# Nanobody variants against a Kribbella resolvase-like protein

The target is a resolvase-like protein from Kribbella: MHVPATPALGFVSMSFVRNTGELLAIRRQLKAFATEHRLQITKVYVEEPGPPSAAFDLLESLLESDGQPLVVPTLHHLAAIGHPLKIRDHLRRCTHEVLIATMPAERTC

The starting binder is this nanobody, numbered sequentially along its chain: QLQLVESGGGLVQAGGSMRLSCAASKNVPQSYYGWHRQAPGKQRELVAKIDRRGIEMADSVKGRFTISRDNTKNTVYLQMNSLKVEDTAVYYCAAIFPLFPVERWGQGTQVTVSS

Predicted complex (target, then binder):
């Protein structure tokens, strides 16, 4: 029996990204995490420094969805929205889990 | 991406009327819309907001200003009557998520009330 991947959204704040190479590595990390956990990240929102723009678009899409999870590199990226732990708790109360895209565990036998 | 475009500002004599419009490029149902203003040398202040539950007006404009919404055009209006010189400010439209401190602002429209 086939179970399709669960739709999810991603979010990255450039305030916690030092350069373009690190951003590319983060995008690969989010994708690898999604594949490992049977998620399909349909869009990654990237917030540039300054007034929030991508964060608004993320919340618009996420809160209209039916419980889609949010995937981030670390909780610190939520600082673009507000206090990270409070934002995570608010999203959970709105039925949206916040997942941290850790690197895949060592592949041993 | 939500875009907000204000229009309708300009010069008006004290006692006059003016209507501001804020055209939203799409509907954002879990946000509310508001008008804020900022006079020279002062902090930005809430003038009026409208959401599904109702309307909130600043005390300084109650009875003189009215906020309304046309959902078919995704447009929010601020009707300003009995204008005073102290109403002179840049007026900004905003869309705000109430549980998250995240906002989208328009560019602002100048309202100047002369005596």
């Amino acid at each position: 029996m086939h179970v399709p991947a669960t739709p999810a959204l991603g979010f990255v704040s450039m305030s916690f990204v030092r350069n373009t190479g690190e951003l590319l590595a983060i995008r690969r990390q989010l994708k690898a995490f999604a594949t490992e956990h049977r998620l399909q990240i349909t869009k990654v929102y990237v917030e540039e420094p300054g007034p929030p723009s991508a964060a608004f678009d993320l919340l618009e899409s996420l809160l209209e969805s039916d419980g889609q999870p949010l995937v981030v590199p670390t909780l610190h990226h939520l600082a673009a929205i507000g206090h990270p732990l409070k934002i995570r708790d608010h999203l959970r109360r709105c039925t949206h889990e916040v997942l941290i895209a850790t690197m895949p565990a060592e592949r041993t036998c | 991406q939500l875009q907000l475009v204000e229009s309708g500002g300009g010069l008006v004599q004290a006692g006059g009327s003016m209507r501001l419009s804020c055209a939203a490029s799409k509907n954002v149902p879990q946000s509310y819309y508001g008008w804020h203003r900022q006079a020279p040398g002062k902090q930005r202040e809430l003038v009026a907001k409208i959401d599904r539950r109702g309307i909130e007006m600043a005390d300084s404009v109650k009875g003189r200003f009215t906020i309304s919404r046309d959902n078919t055009k995704n447009t929010v209006y601020l009707q300003m009557n009995s204008l005073k010189v102290e109403d002179t400010a840049v007026y900004y439209c905003a869309a705000i998520f109430p549980l998250f401190p995240v906002e989208r602002w328009g560019q602002g429209t100048q309202v100047t009330v002369s005596s």

All structures and effects on binding here are computational predictions about the interface, not measurements.

## The binder's CDR1 and CDR3 loops

What happens if we change the binder's serine 31 to alanine in CDR1 and phenylalanine 97 to threonine in CDR3? The starting design cannot be placed reliably on the target, so neither residue has known partners.

Result: A predicted loss, and the start remains the current lead. The variant's placement is also uncertain, so contacts cannot explain the difference.

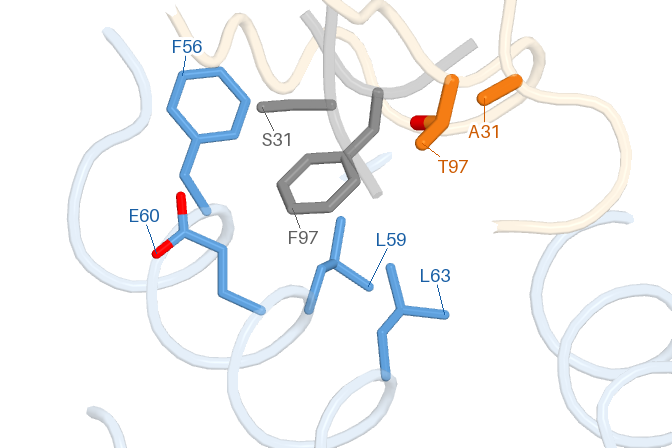
Serine 31 to alanine and phenylalanine 97 to threonine, with old side chains gray, new ones orange, and target Phe56, Leu59, Glu60 and Leu63 blue. Throughout, dashed lines are the polar contacts of just the one model drawn; only those that persist from model to model count as bonds in the text.

What about two CDR3 edits, phenylalanine 97 to glutamate and proline 101 to tryptophan, again with the original contacts unknown?

Result: The variant underperforms in silico. It gains a charge and a bulky ring but no dependable binding position, leaving the cause open.

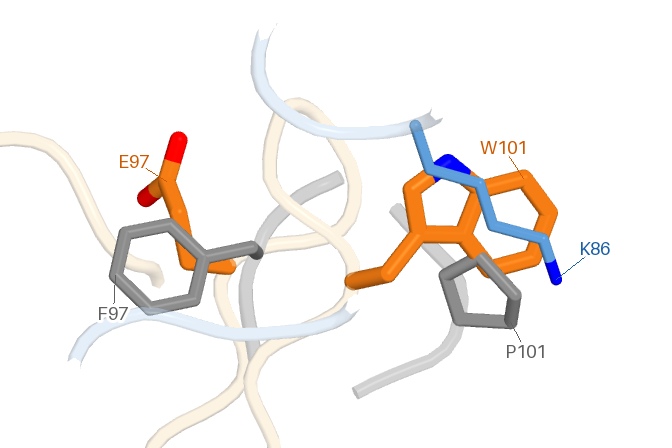
Phenylalanine 97 to glutamate and proline 101 to tryptophan with target Lys86, the old binder laid onto the new pose.

Suppose we change proline 29 to serine in CDR1 and leucine 99 to glycine in CDR3, neither of which has established contacts. What follows?

Result: A predicted gain, and this becomes the current lead. The binder now has a defined position, with its Ser29 forming a backbone hydrogen bond to target Glu60 and its Gly99 grazing target His90. Both edits allow more backbone freedom, which may help the loops settle, though their effects cannot be separated.

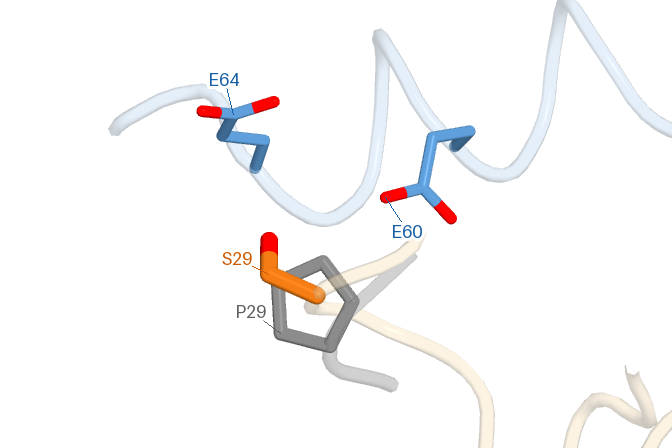
Proline 29 to serine, with target Glu60 and Glu64.

## The target helix from Phe56 to Glu64

Binder Ser31 brushes target Phe56 and Glu60, while binder Phe97 rests against both, plus target Leu59 and Leu63. How do serine 31 to arginine and phenylalanine 97 to tryptophan fare?

Result: This pair is predicted to bind more weakly, and its placement becomes unreliable. Tryptophan may be too large for the space on the helix, but this trial alone cannot say which edit is responsible.

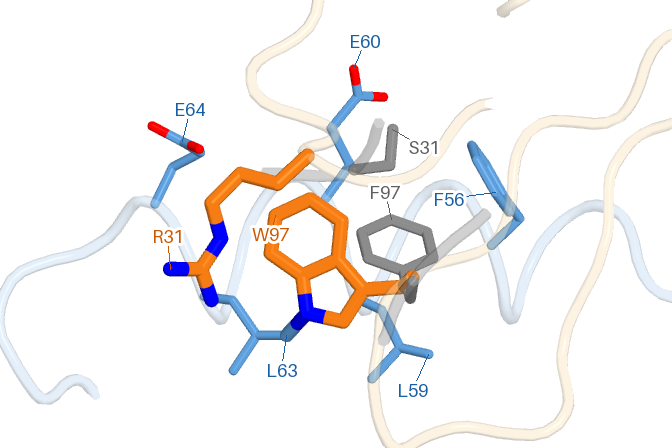
Serine 31 to arginine and phenylalanine 97 to tryptophan, with target Phe56, Leu59, Glu60, Leu63 and Glu64.

What of serine 29 to tyrosine and phenylalanine 97 to tyrosine? The first binder residue has the backbone bond to target Glu60, and the second covers the largely hydrophobic patch on the helix.

Result: The edits are predicted to destabilize the complex, and no trustworthy arrangement emerges. A hydroxyl at 97 may be costly to bury, or a ring at 29 may crowd the loop.

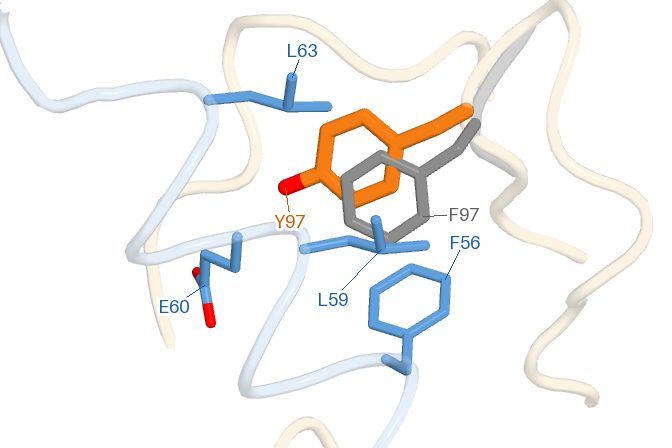
Phenylalanine 97 to tyrosine, with target Phe56, Leu59, Glu60 and Leu63.

Binder Val28 leans on target Phe56, and binder Ser31 only skims target Phe56 and Glu60. What do you expect from valine 28 to serine with serine 31 to arginine?

Result: A large predicted gain, and both edits enter the current lead. Ser28 hydrogen-bonds to target Glu64, while Arg31 lies against target Phe56 and forms a salt bridge with target Glu60. A hydroxyl and a positive charge plausibly suit this acidic face, although neither edit is tested alone.

Other contacts shift too. Binder Pro98 gains a backbone hydrogen bond to target His90, and binder Arg104 gains a hydrogen bond to the target's Ser53 backbone and a salt bridge with its Asp57. Binder Lys26 loses its own bridge to that aspartate, and binder Ser29 and Gln30 lose their backbone bonds to target Glu60. Notice that Arg31 also appears in the unfavorable pair with Trp97: an edit cannot be judged from one pairing.

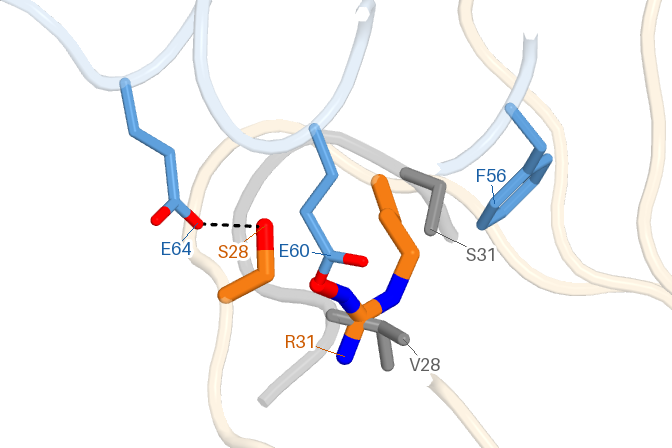
Valine 28 to serine and serine 31 to arginine, with target Phe56, Glu60 and Glu64.

Binder Ser28 now bonds to target Glu64, and binder Gln30 sits against target Leu63 and Glu64. What comes of serine 28 to valine with glutamine 30 to phenylalanine?

Result: The variant is predicted to bind far more weakly and cannot be positioned with confidence. Valine has no hydroxyl to offer, and two nonpolar side chains probably make poor neighbors for the target's glutamate.

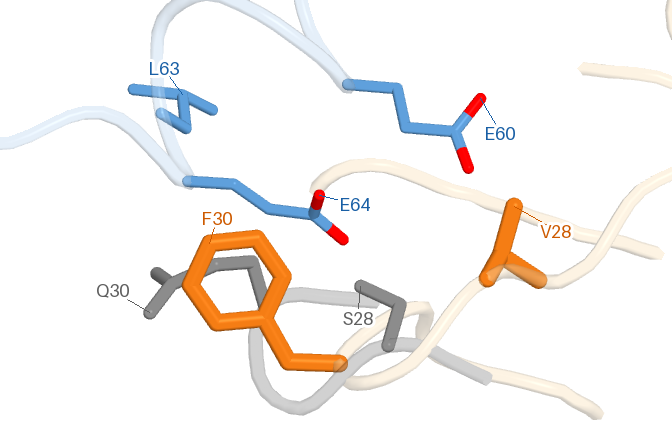
Serine 28 to valine and glutamine 30 to phenylalanine, with target Glu60, Leu63 and Glu64.

## CDR3 and the neighboring loops

Neither Arg53 in the binder's CDR2 nor Ile96 in its CDR3 touches the target consistently. What is the effect of arginine 53 to glycine and isoleucine 96 to phenylalanine?

Result: This design is predicted to bind more tightly and becomes the current lead. Gly53 still has no regular partner, and Phe96 only just reaches target Phe56, so the contacts do little to explain the gain. An indirect effect on loop shape is possible.

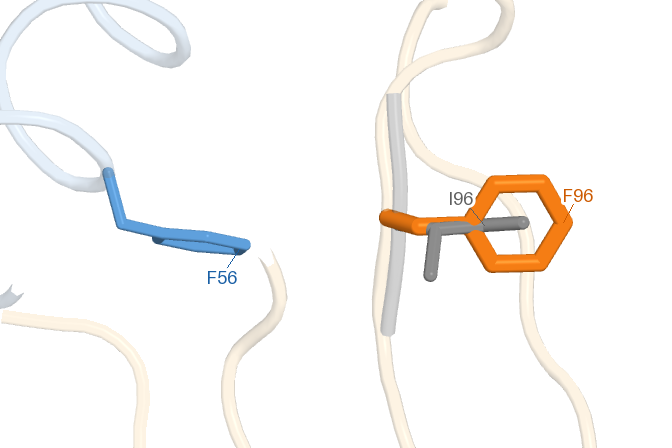
Isoleucine 96 to phenylalanine, with target Phe56.

Binder Phe100 nestles among target Leu59, Leu63, Ile87, His90 and Leu91, while binder Glu103 grazes target Pro52 and Phe56. How does the complex respond to phenylalanine 100 to tyrosine and glutamate 103 to aspartate?

Result: A large predicted loss, with no reliable placement. Both edits look conservative, but a mostly hydrophobic pocket may have neither room nor a partner for tyrosine's hydroxyl. The shorter acid at 103 could also contribute.

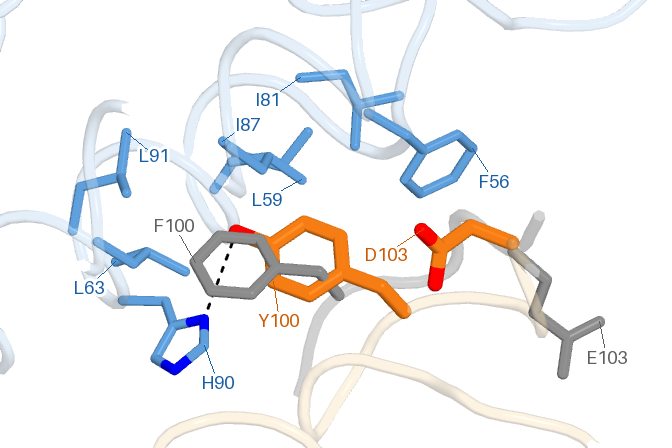
Phenylalanine 100 to tyrosine and glutamate 103 to aspartate, with target Phe56, Leu59, Leu63, Ile81, Ile87, His90 and Leu91.

What about phenylalanine 97 to threonine with arginine 104 to tyrosine? Binder Phe97 covers target Phe56, Leu59, Glu60 and Leu63, and binder Arg104 engages the target's Ser53 backbone, Phe56 ring and Asp57 charge.

Result: The pair underperforms in silico by a wide margin. Thr97 keeps only faint contact with the helix, and Tyr104 rests on target Ser53 and Phe56 without arginine's polar bonds. Binder Lys26 regains its bridge to target Asp57, but binder Gln1, Gln30 and Pro98 lose hydrogen bonds. Reduced packing and lost polar contacts probably both matter.

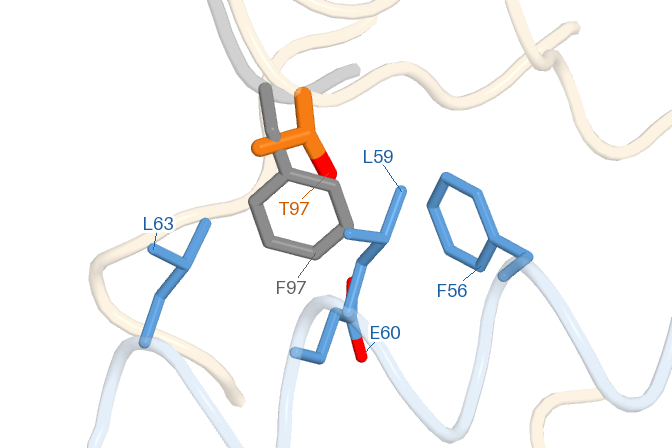
Phenylalanine 97 to threonine, with target Phe56, Leu59, Glu60 and Leu63.

Binder Ser28 hydrogen-bonds to target Glu64, and binder Phe96 brushes target Phe56. What if both grow, serine 28 to threonine and phenylalanine 96 to tryptophan?

Result: A predicted loss. Thr28 keeps the bond and adds packing against target Glu60, while Trp96 still touches target Phe56 lightly. These contacts do not account for the outcome.

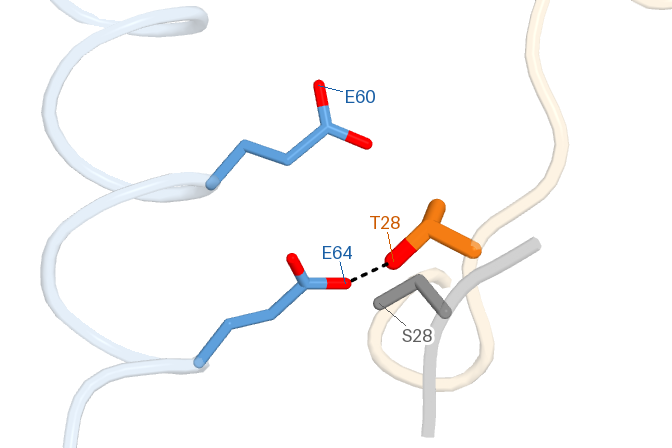
Serine 28 to threonine, with target Glu60 and Glu64.

In the binder's CDR3, Ala95 sits against target Phe56, and Pro101 skims target Ile81, Gly82 and Ile87. Where do alanine 95 to tryptophan and proline 101 to asparagine take us?

Result: They are predicted to destabilize the complex greatly, leaving its geometry uncertain. Tryptophan may not fit where a methyl group already meets the target, and removing proline may loosen the loop beside binder Phe100.

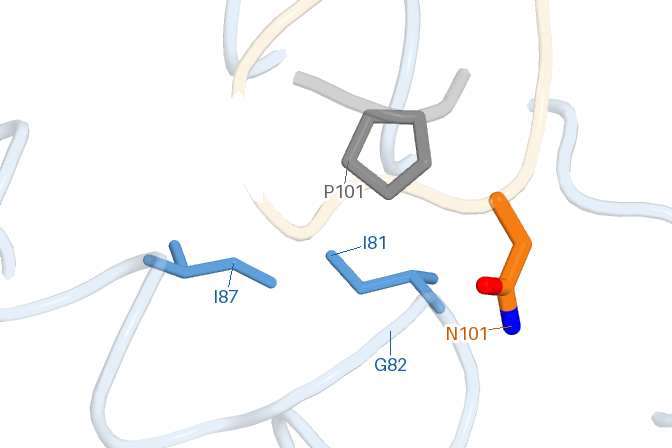
Proline 101 to asparagine, with target Ile81, Gly82 and Ile87.

## Around target Asp57 and Glu64

Binder Ser29 now makes a backbone hydrogen bond to target Glu64, while binder Arg104 holds target Ser53, Phe56 and Asp57. What follows from serine 29 to aspartate and arginine 104 to tyrosine?

Result: Binding is predicted to be much weaker. Asp29 has no lasting contact, and Tyr104 retains only packing with target Phe56. The hydrogen bonds from binder Gln1 to target Asp57 and from binder Gln30 to target Glu64 also disappear. The acidic helix may repel the new aspartate just as a favorable positive charge is removed.

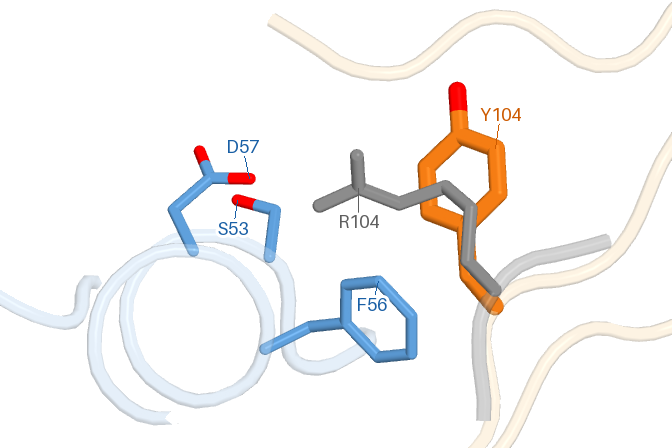
Arginine 104 to tyrosine, with target Ser53, Phe56 and Asp57.

And if arginine 104 to tyrosine is paired with glutamine 30 to phenylalanine? Binder Arg104 starts with the same partners, and binder Gln30 lies along target Leu63 and Glu64, with a backbone bond to the latter.

Result: A large predicted loss, with the binder's position too uncertain to read contacts. Each edit has appeared in another unfavorable pair, so either or both may be responsible, perhaps by putting a ring where polar chemistry fits better.

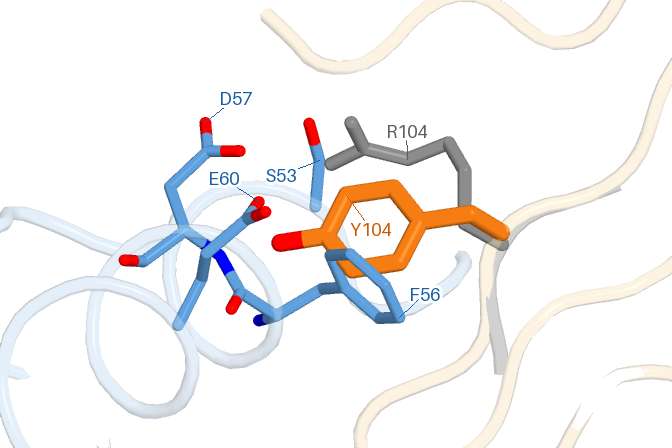
Arginine 104 to tyrosine with target Ser53, Phe56, Asp57 and Glu60, the variant laid onto the earlier design's pose.

Binder Ser28 and Ser29 both hydrogen-bond to target Glu64, the second through the backbone. How do serine 28 to isoleucine and serine 29 to glycine compare with the current lead?

Result: The variant falls far behind in silico. Ile28 settles against target Glu60, and Gly29 hardly reaches target Glu64. Binder Lys26 gains a salt bridge with target Glu60, while binder Gln30 loses its packing with target Leu63. The new contacts apparently do not make up for the missing hydrogen bonds.

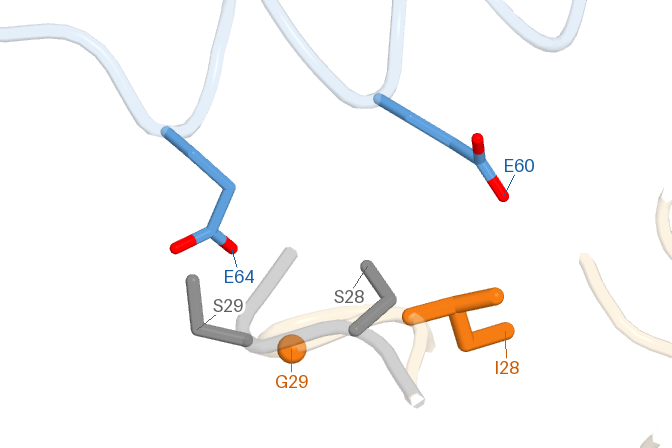
Serine 28 to isoleucine and serine 29 to glycine with target Glu60 and Glu64, the old binder laid onto the new pose.

Take the same binder serines, both bonded to target Glu64. What about serine 28 to tyrosine and serine 29 to threonine?

Result: This variant is predicted to bind more weakly. Tyr28 makes only glancing contact with target Phe56 and Glu60, while Thr29 both presses against target Glu64 and hydrogen-bonds to it. Keeping that link may explain why the loss is milder than in the previous trial.

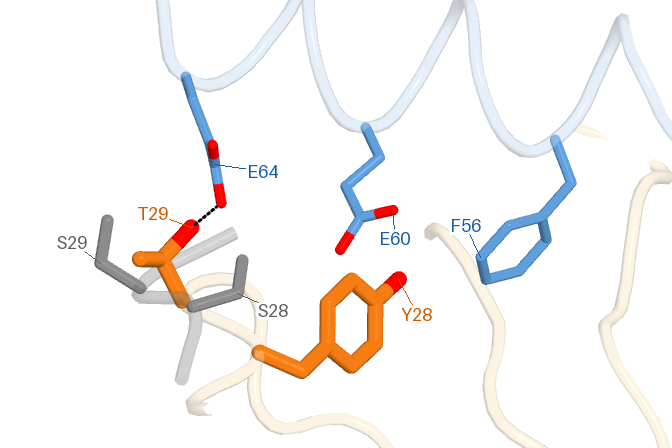
Serine 28 to tyrosine and serine 29 to threonine, with target Phe56, Glu60 and Glu64.

Lys26 in the binder's CDR1 lightly touches target Glu60, and binder Arg104 spans target Ser53, Phe56 and Asp57. What do lysine 26 to arginine and arginine 104 to glycine do?

Result: A large predicted loss. Arg26 is as peripheral as the lysine it replaces, Gly104 merely grazes target Phe56, and binder Gln1 loses its bond to target Asp57. The contacts point to position 104 as the likelier cause.

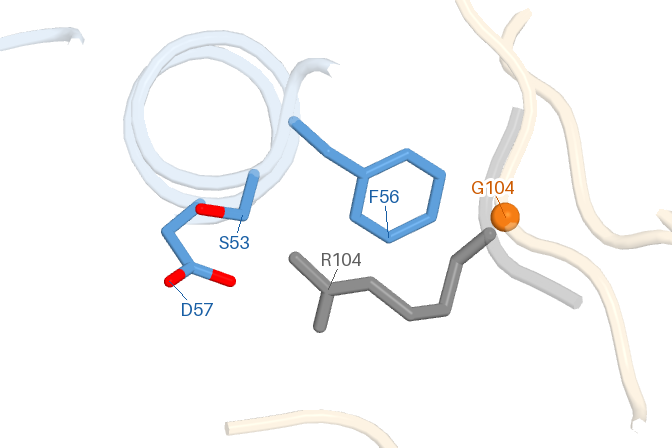
Arginine 104 to glycine, with target Ser53, Phe56 and Asp57.

What happens with phenylalanine 97 to leucine and arginine 104 to asparagine? The binder's ring stretches from target Phe56 to Leu63, and its arginine bonds to target Ser53 and Asp57 while lying on Phe56.

Result: The edits are predicted to destabilize the complex severely. Leu97 keeps target Phe56, Leu59 and Glu60 but misses Leu63, and Asn104 keeps only target Phe56. New hydrogen bonds join binder Leu2 to target Asp57 and binder Ser28 to target Glu60, while binder Gln1, Ser29 and Gln30 lose theirs. Leucine probably lacks the ring's reach, and asparagine the arginine's length and charge.

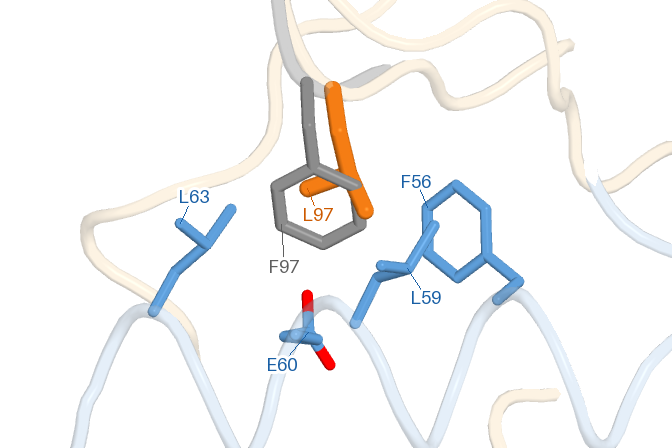
Phenylalanine 97 to leucine, with target Phe56, Leu59, Glu60 and Leu63.

## The whole interface

The best design overall is the current lead, which far outperforms the start in silico and has a confidently predicted interface. It carries valine 28 to serine, proline 29 to serine, serine 31 to arginine, arginine 53 to glycine, isoleucine 96 to phenylalanine and leucine 99 to glycine.

Its sequence is: QLQLVESGGGLVQAGGSMRLSCAASKNSSQRYYGWHRQAPGKQRELVAKIDRGGIEMADSVKGRFTISRDNTKNTVYLQMNSLKVEDTAVYYCAAFFPGFPVERWGQGTQVTVSS

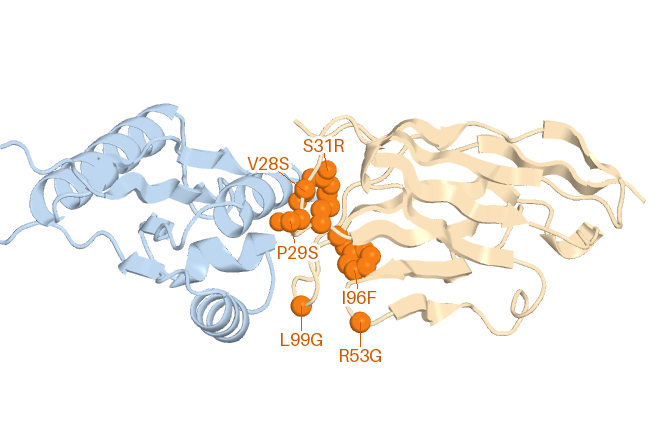
The final complex, with the target pale blue, the binder pale orange and side chains that differ from the start as orange spheres.

So what does this target want? Since all edits come in pairs, preferences at single positions are inferences. The predictions favor a closely fitted hydrophobic center, with binder Phe97 on the helix from target Phe56 to Leu63 and binder Phe100 reaching across to target Ile87, His90 and Leu91. Binder Leu2, a small Ala95 and Val102 add packing around target Phe56, and the backbone of binder Pro98 bonds to target His90.

Around that center, the predictions favor partners for the target's acids. Binder Arg104 and Gln1 meet target Asp57, binder Arg31 meets target Glu60, and the binder's small, polar Ser28 joins its backbone at 29 and 30 to meet target Glu64.

The predictions disfavor pairs of binder edits that remove Arg104, replace either central phenylalanine even with tyrosine, enlarge position 28, put an acid at 29, or place a bulky ring at 29, 30 or 95.